Biochemist: The target is the MCM-like protein MJ0961 from Methanocaldococcus jannaschii: RNEELIETLNELGRKKNIIDILSNYLISQIKGYELVKKAIFLQQIKGAFKFLPDGTPLRRDSHILLITDPGIGKSTMLRRIARLFPQNAYASVTTATGGGLTAIVTREATEIGDGWVVKPGVFVRANEGTACIDELTVDKNVMKYILEAMESQTIHVNKGGINVKLPARCAVLAACNPKRGRFDRNLTVIEQIDIPAPLLSRFDLIFPLMDKPNRKSDEEIAEHILNTHIETATKDYKILGAIDIDGITVDEKLLKYYIIYARSCAYIEENQDLYLGEFDETKLIMPYLTDKAKKMIKKYYLEMRKLGEGDNPIPITARQLEAIIRIAEMHAKARLSDKVEDVDAEVAISIIDDCLKQVAYD

The starting nanobody is: EVQLVESGGGVVQPGGSLRLSCAASGFTFSDYILYWYRQAAGIERELIASIDTGGDTNYVDSVKGRFTISRDNSENTMYLQMNSLRAEDTGLYYCATDYYDFLTGSEYDYWGQGTLVTVSS

A model of the two together, with the target as the first chain:
Amino acid sequence: RNEELIETLNELGRKKNIIDILSNYLISQIKGYELVKKAIFLQQIKGAFKFLPDGTPLRRDSHILLITDPGIGKSTMLRRIARLFPQNAYASVTTATGGGLTAIVTREATEIGDGWVVKPGVFVRANEGTACIDELTVDKNVMKYILEAMESQTIHVNKGGINVKLPARCAVLAACNPKRGRFDRNLTVIEQIDIPAPLLSRFDLIFPLMDKPNRKSDEEIAEHILNTHIETATKDYKILGAIDIDGITVDEKLLKYYIIYARSCAYIEENQDLYLGEFDETKLIMPYLTDKAKKMIKKYYLEMRKLGEGDNPIPITARQLEAIIRIAEMHAKARLSDKVEDVDAEVAISIIDDCLKQVAYD
Amino acid sequence: EVQLVESGGGVVQPGGSLRLSCAASGFTFSDYILYWYRQAAGIERELIASIDTGGDTNYVDSVKGRFTISRDNSENTMYLQMNSLRAEDTGLYYCATDYYDFLTGSEYDYWGQGTLVTVSS
Repeated sequence: RNEELIETLNELGRKKNIIDILSNYLISQIKGYELVKKAIFLQQIKGAFKFLPDGTPLRRDSHILLITDPGIGKSTMLRRIARLFPQNAYASVTTATGGGLTAIVTREATEIGDGWVVKPGVFVRANEGTACIDELTVDKNVMKYILEAMESQTIHVNKGGINVKLPARCAVLAACNPKRGRFDRNLTVIEQIDIPAPLLSRFDLIFPLMDKPNRKSDEEIAEHILNTHIETATKDYKILGAIDIDGITVDEKLLKYYIIYARSCAYIEENQDLYLGEFDETKLIMPYLTDKAKKMIKKYYLEMRKLGEGDNPIPITARQLEAIIRIAEMHAKARLSDKVEDVDAEVAISIIDDCLKQVAYD
Repeated sequence: EVQLVESGGGVVQPGGSLRLSCAASGFTFSDYILYWYRQAAGIERELIASIDTGGDTNYVDSVKGRFTISRDNSENTMYLQMNSLRAEDTGLYYCATDYYDFLTGSEYDYWGQGTLVTVSS
């Protein structure tokens, strides 16, 4: 059974445009925004699992912030991703508490008396998955907990004789509106962000999504919505939400299997079960950075450092270099490759460059 | 200053109902886990109900199905609806709160003075 599934997944991975197809399938309710959809899809794949010489794991998650006009569908995107895996979680900052995001420690009556109970918050529930955080700019009181969770990726509970570390190694997909509720085209994007600089700096990718009037695009969006309602009312629901790729029927289940398989770097070692979701991460085969990819990334980094020295001091740092490498790793894994090649570097650079140009230079 | 003030206690016949209230001030109520405890004469104080910041509740078996804990964060008030009261429910009822700050390790516990509930014929 697993052999047949693995053959199908490997066949999908060999298709030249598979990442574009699957990213659009993942977020099919919303038309357009192909680069954003690709970034979110790659985020679900995760970067390579690597260690520093002292045994400290390198961060493999990329964090994405969406800053959108109303009606773009940011909450639809976030809820879609939250539903993708049991390890993904959703919270709105407007209703969240520090404990709800991290951990709640409470006394509860039990059969043998009362005792302390630890209930995981969003960042802990999203361990090894994605924390989808909506309305990020609304309540400053919880931003310090979000910042700490993203930085440390652990939640330490030391209360009532309980002394535990809860892992919170998750990617963050966050969304907010501009400072005044809608983008003002007379202002730069950076002027309209109402997020403290320390927290903003934790996001690898910042996407402004503006609602631009476009009659052709509006007609295409309306047509898509209407066709969805017609299909729902008139067709067998087993067919709804599946696509065909060269004779392979791809549905939600197969998409999930593809992402899980890609996370393991296209190889399942003997005795690992694809369905368990439990991997010995020390046995995974991770893509390595080829010389061509390294040169391309280095060249881009040095060019962007040079721009930061001029009259426009937007510093690109080692953090951005690491982000480019992580995204390139995600892309290589998403096409089931054991190598990060120049094509992977090209896509990673394209994504980062697009974000920087929209936020920093516009 | 922190204050927790219970009210709603009194004398009631078996099978009757009472609604206890705990009015809170001096802290950010919505961040705190809330509890009702009771203490009968000669017995240790016992936890009977809890409600966390997300609204999840827990009850001791002897009150499950009869008592309902609730919170109103807009009024900074916790409630205990007690139905089908029994003689063994007689006692002093305390509200209590609990907070733990994961960033600093700070802990805060606050207790009310209690309200008396007497169930008798």

How does it sit, numbering each chain sequentially rather than by antibody convention?

Structural biologist: All structures and outcomes here are computed, not measured. The binder's CDR1, CDR2 and framework lie along the target strand from Ile104 to Ala109. CDR3 reaches the target helix around Tyr145 and the strand from Ile155 to Lys159.

Biochemist: Trial 1 puts threonine in place of Ile33, which touches target Ile104 and Thr106, and tryptophan in place of Tyr100, which meets target Asn158 and Lys159. Can I order this without worrying about losing binding?

Structural biologist: No, predicted binding drops, so the start remains the incumbent. Thr33 loses target Ile104, and binder Tyr35 loses its hydrogen bond to target Thr106. Trp100 reaches target Val105, His156 and Val157 but gives up a hydrogen bond to Asn158's backbone. Either substitution could be responsible.

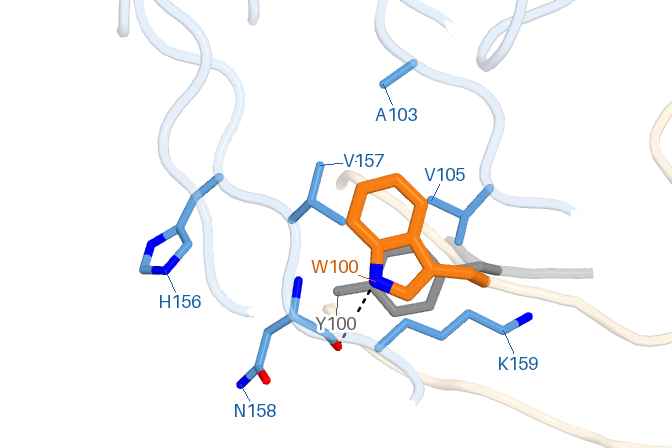
Tryptophan (orange) in place of Tyr100 (gray), with target residues including Val105, Asn158 and Lys159 in blue. Throughout, dashed lines are the polar contacts of just the one model drawn; the description keeps to bonds found in a majority of the models.

Biochemist: Trial 2 pairs threonine in place of Ile33 with tryptophan in place of Phe102, which touches target Ile155. True or false: affinity rises.

Structural biologist: False; predicted affinity probably falls, and the incumbent stays. Trp102 hydrogen-bonds to target Thr102 and adds contact with Tyr145 and Glu148. However, the Ile104 contact and Thr106 hydrogen bond disappear again, as does binder Asp98's salt bridge to target Lys159, perhaps outweighing those gains.

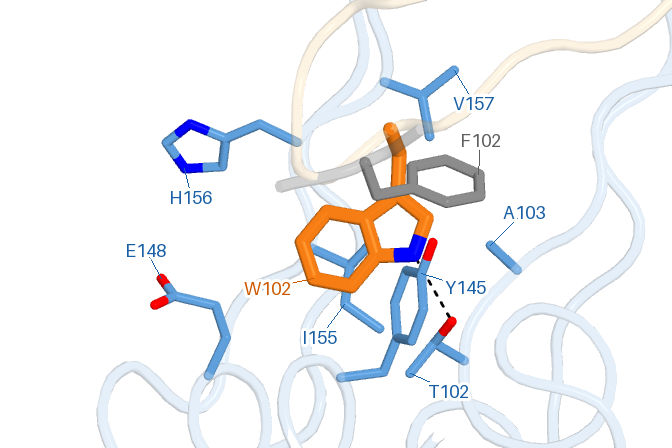
Tryptophan in place of Phe102, with target Thr102, Tyr145, Glu148 and Ile155.

Biochemist: Trial 3 puts lysine in place of Asp61, a framework residue without lasting target contact. Is this a better binder?

Structural biologist: Yes, slightly better by prediction, and it becomes the incumbent. Lys61 has no stable partner either. Removing negative charge near target Glu111 might help, but that is an inference.

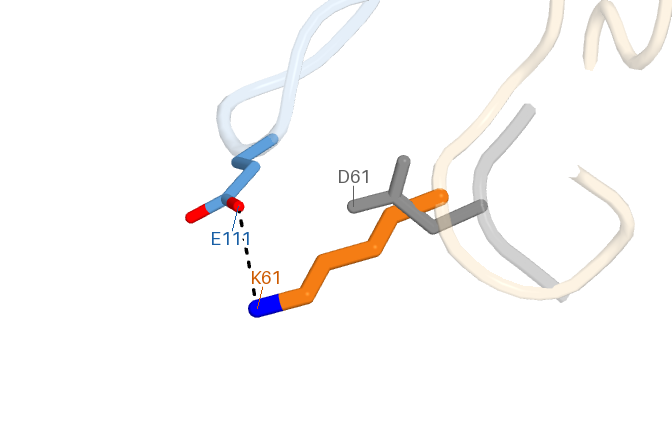
Lysine in place of Asp61, with target Glu111.

Biochemist: Trial 4 puts threonine in place of Ile33, against the target strand, plus aspartate in place of Lys61 and arginine in place of Ser106, neither of which engages the target. Is it an upgrade?

Structural biologist: More of a predicted sidegrade, and it is not kept. Thr33 loses target Ile104, while Asp61 and Arg106 find no partners. Binder Tyr100 gains target Val105 and binder Phe102 loses target Tyr145, possibly an even trade.

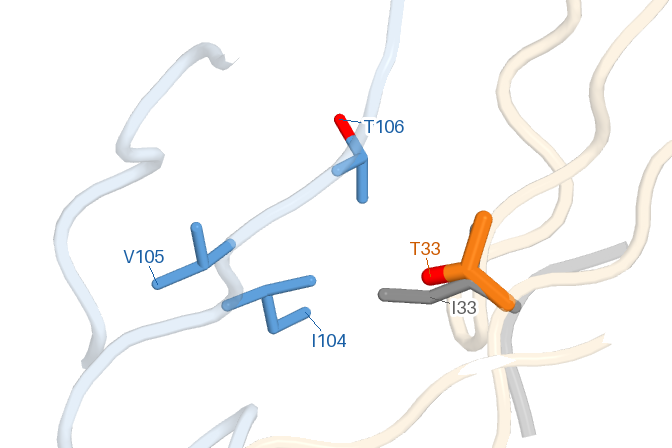
Threonine in place of Ile33, with target Ile104, Val105 and Thr106.

Biochemist: Trial 5 repeats threonine in place of Ile33 and aspartate in place of Lys61, adding tyrosine in place of Gly54, which has no regular target contact. Is binding preserved?

Structural biologist: Not quite; modelled binding is slightly reduced, so the incumbent holds. Tyr54 rests against target Gly100 and Ile104 and hydrogen-bonds to Gly100's backbone. But Thr33 loses Ile104, and Asp61 lies near target Glu111, where like charges may repel.

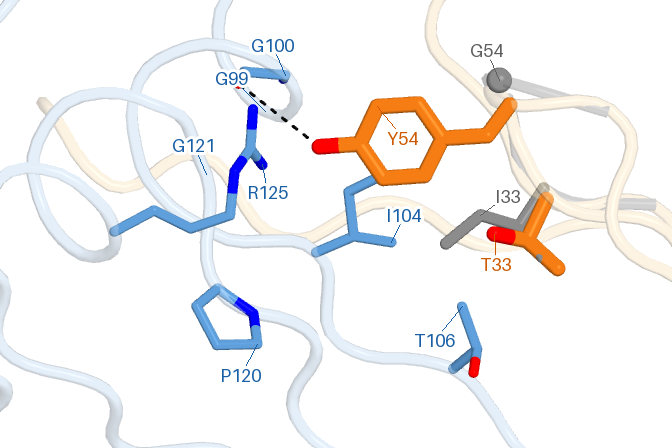
Tyrosine in place of Gly54 and threonine in place of Ile33, with target Gly100, Ile104 and Thr106.

Biochemist: Trial 6 isolates threonine in place of Ile33, the neighbour of target Ile104 and Thr106. Is the interaction likely to be reinforced?

Structural biologist: No, it is predicted to be greatly undermined, and the substitution is dropped. The smaller, more polar threonine keeps only target Thr106. Lost hydrophobic packing is a plausible cause, though the contacts don't explain why trials 4 and 5 suffer so much less.

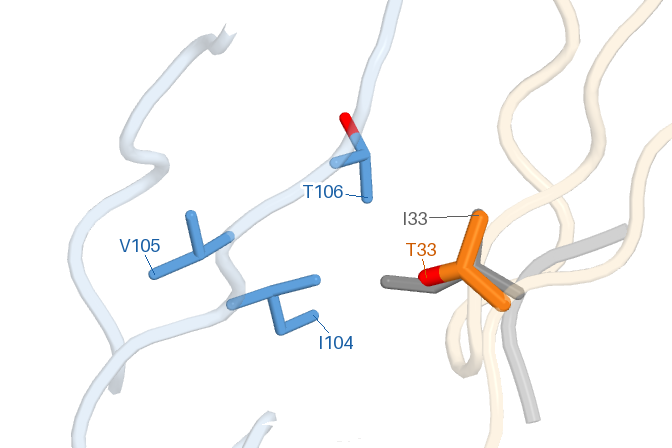
Threonine in place of Ile33, beside target Ile104 through Thr106.

Biochemist: Trial 7 puts glutamate in place of Asp31, which grazes target Thr97, and aspartate in place of the unengaged Lys61. Can I order it without sacrificing binding?

Structural biologist: Yes, binding is expected to hold steady, though the incumbent stays. The longer Glu31 lies against target Thr97 and hydrogen-bonds to Gly98's backbone. Binder Phe102 trades target Tyr145 and Glu148 for Ala103 and Val157, and binder Ile33 loses target Ile104. Gains and losses may cancel.

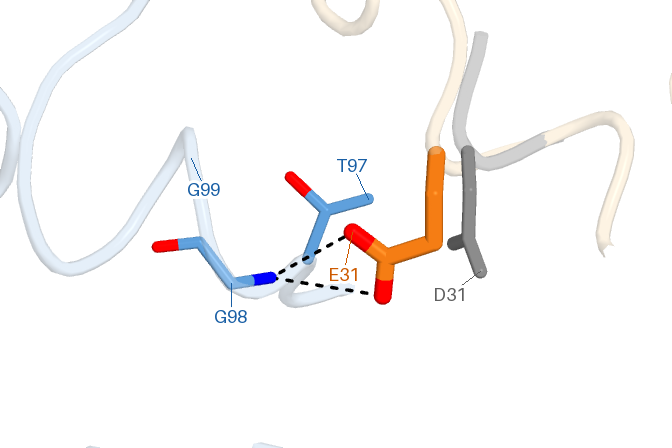
Glutamate in place of Asp31, with target Thr97, Gly98 and Gly99.

Biochemist: Trial 8 puts leucine in place of Ile33, against target Ile104 and Thr106. True or false: this boosts affinity.

Structural biologist: False; computed affinity goes down, and isoleucine stays. Leu33 touches both residues, so simply reaching Ile104 is not enough. Binder Asp98 loses target Trp116, while binder Glu107 gains a hydrogen bond to target Gly160's backbone. Different branching may shift the surrounding fit.

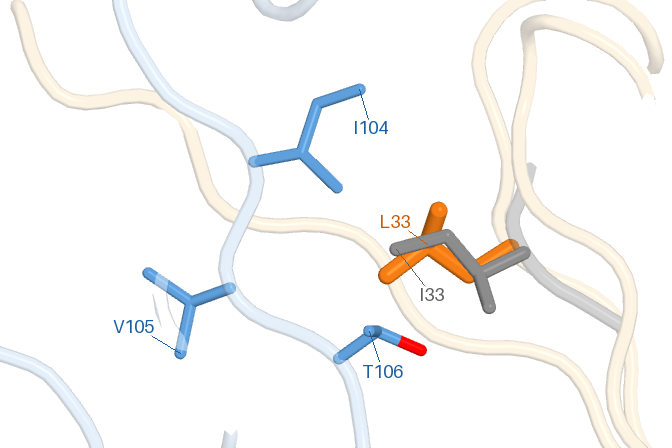
Leucine in place of Ile33, with target Ile104, Val105 and Thr106.

Biochemist: Trial 9 puts arginine in place of Ser30, which brushes target Thr97, glutamine in place of Ile33 against the strand, and tyrosine in place of the unengaged Gly54. Does this bind better than the incumbent?

Structural biologist: Yes, slightly better in the prediction, and all three carry forward. Arg30 forms a salt bridge with target Asp139 and hydrogen-bonds to Ala96's backbone. Gln33 retains target Ile104 and Thr106 and hydrogen-bonds to Val105's backbone, while Tyr54 bonds to the backbone of target Gly100 and Pro120. Target Lys159 switches its salt bridge from binder Asp98 to Asp109. The added polar bonds probably help, but no substitution earns sole credit.

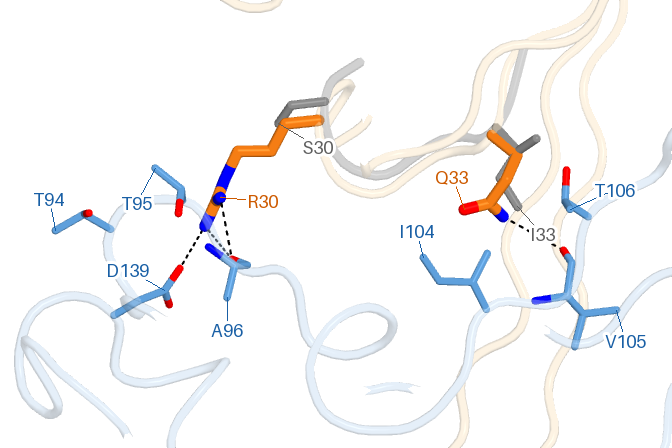
Glutamine in place of Ile33 and arginine in place of Ser30, with target Ala96, Val105 and Asp139.

Biochemist: Trial 10 puts isoleucine in place of Asp98, which touches target Trp116, and tryptophan in place of Leu103, which meets target Lys144, Tyr145 and Glu148. An upgrade?

Structural biologist: No, a large predicted downgrade, and it is discarded. No reliable binding arrangement emerges, so new contacts cannot be assigned. Tryptophan might crowd the helix, or isoleucine might disturb CDR3.

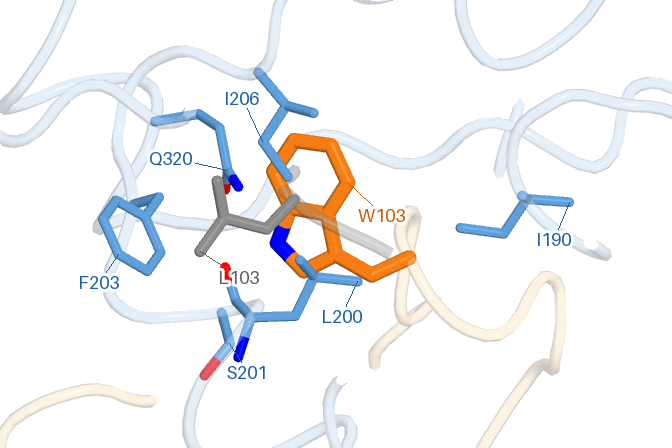
Tryptophan in place of Leu103, with the old binder overlaid on the new pose near target Leu200, Phe203 and Ile206.

Biochemist: Trial 11 puts histidine in place of Tyr110, which lacks a consistent target contact. Is binding preserved?

Structural biologist: Yes, predicted binding is essentially preserved, and the incumbent remains. His110 is also unengaged, which likely explains why.

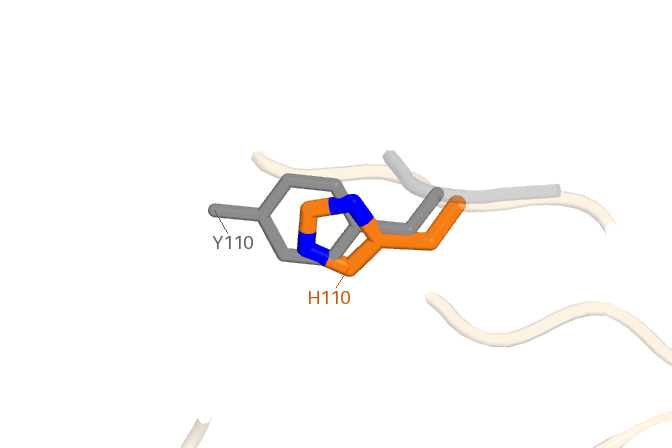
Histidine in place of Tyr110, with no target residue close enough to draw.

Biochemist: Trial 12 puts serine in place of Arg30, the partner of target Ala96 and Asp139, and threonine in place of the unengaged Ser106. Is the interaction reinforced?

Structural biologist: No, it is predicted to weaken, so neither is kept. Ser30 only skims target Thr97, Thr106 of the binder finds no partner, and binder Tyr100 loses target Val105. Losing arginine's salt bridge and hydrogen bond is the likeliest cause.

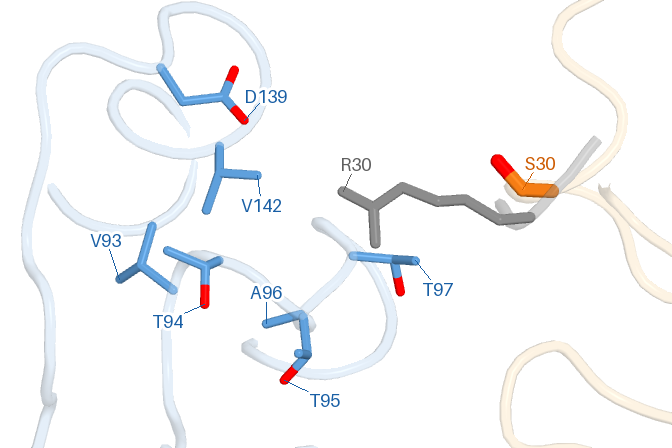
Serine in place of Arg30, with target Ala96, Thr97 and Asp139.

Biochemist: Trial 13 puts glutamine in place of the unengaged Lys64, tryptophan in place of Phe102, now touching target Thr102, Tyr145, Glu148 and Ile155, and glutamate in place of Asp109, which pairs with target Lys159. Can I order it without losing binding?

Structural biologist: Yes, binding is expected to improve, and this becomes the incumbent. Trp102 keeps those contacts and hydrogen-bonds to target Thr102, as an indole can and a phenyl ring cannot. Gln64 and Glu109 have no steady partners. Binder Tyr54 adds target Lys119 and Gly121, and binder Asp56 forms a salt bridge with Lys119. Tryptophan plausibly contributes, though trial 2 suggests that accompanying substitutions matter.

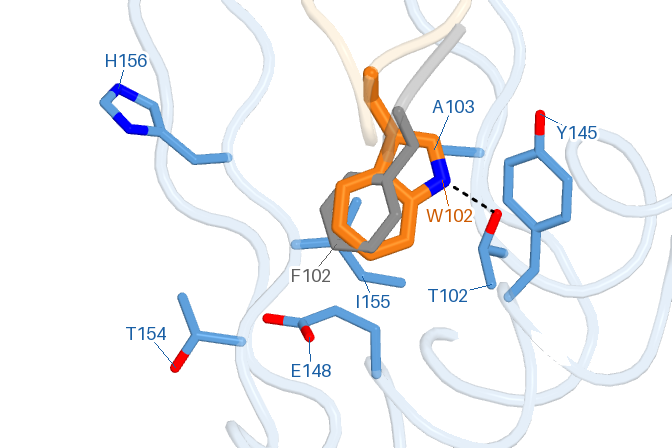
Tryptophan in place of Phe102, among target Thr102, Tyr145, Glu148 and Ile155.

Biochemist: Trial 14 puts histidine in place of Tyr32, alanine in place of Lys61 and histidine in place of Tyr110, all without persistent target contacts. True or false: affinity increases.

Structural biologist: False; predicted affinity slips slightly, and the incumbent stands. None of the new residues engages the target, so contacts don't explain it.

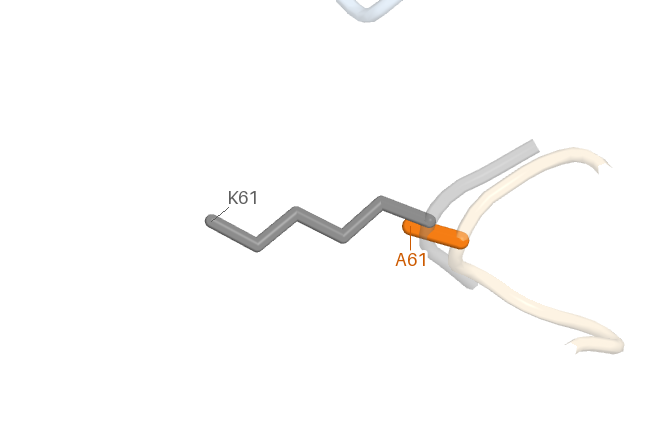
Alanine in place of Lys61, with no target residue near enough to show.

Biochemist: Which design is best overall?

Structural biologist: That of trial 13, predicted to bind far better than the start. It carries Arg30, Gln33, Tyr54, Lys61, Gln64, Trp102 and Glu109: EVQLVESGGGVVQPGGSLRLSCAASGFTFRDYQLYWYRQAAGIERELIASIDTYGDTNYVKSVQGRFTISRDNSENTMYLQMNSLRAEDTGLYYCATDYYDWLTGSEYEYWGQGTLVTVSS

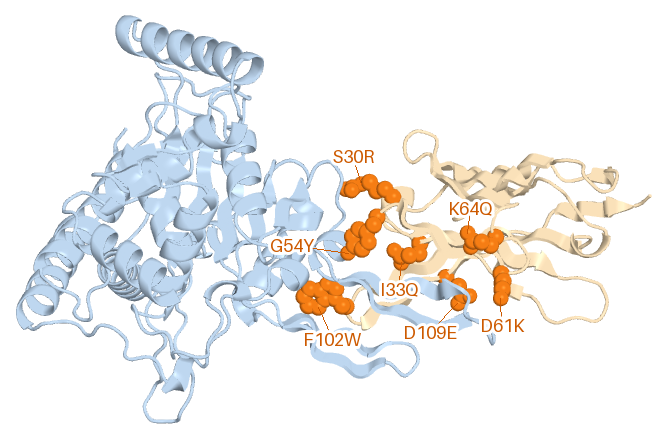
The final complex, with the target pale blue, the binder pale orange and side chains differing from the start as orange spheres.

Biochemist: What does this target want from a binder?

Structural biologist: The predictions favor side chains that combine packing with polar bonds: glutamine at 33 against target Ile104 to Thr106, tyrosine at 54 by target Gly100, and tryptophan at 102 by target Thr102, plus arginine at 30 for target Asp139. Each comes as part of a combination.

The favored design also retains binder Tyr35, Leu47 and Asn58 along the strand, Asp52 and Asp56 facing target Lys119, Tyr99 and Asp101 at target Tyr145, and Tyr100 and Glu107 by target Lys159. Lysine is mildly preferred over aspartate at binder position 61. The predictions argue against threonine or leucine at 33, giving up Arg30, and replacing Asp98 and Leu103 together with bulkier hydrophobic residues.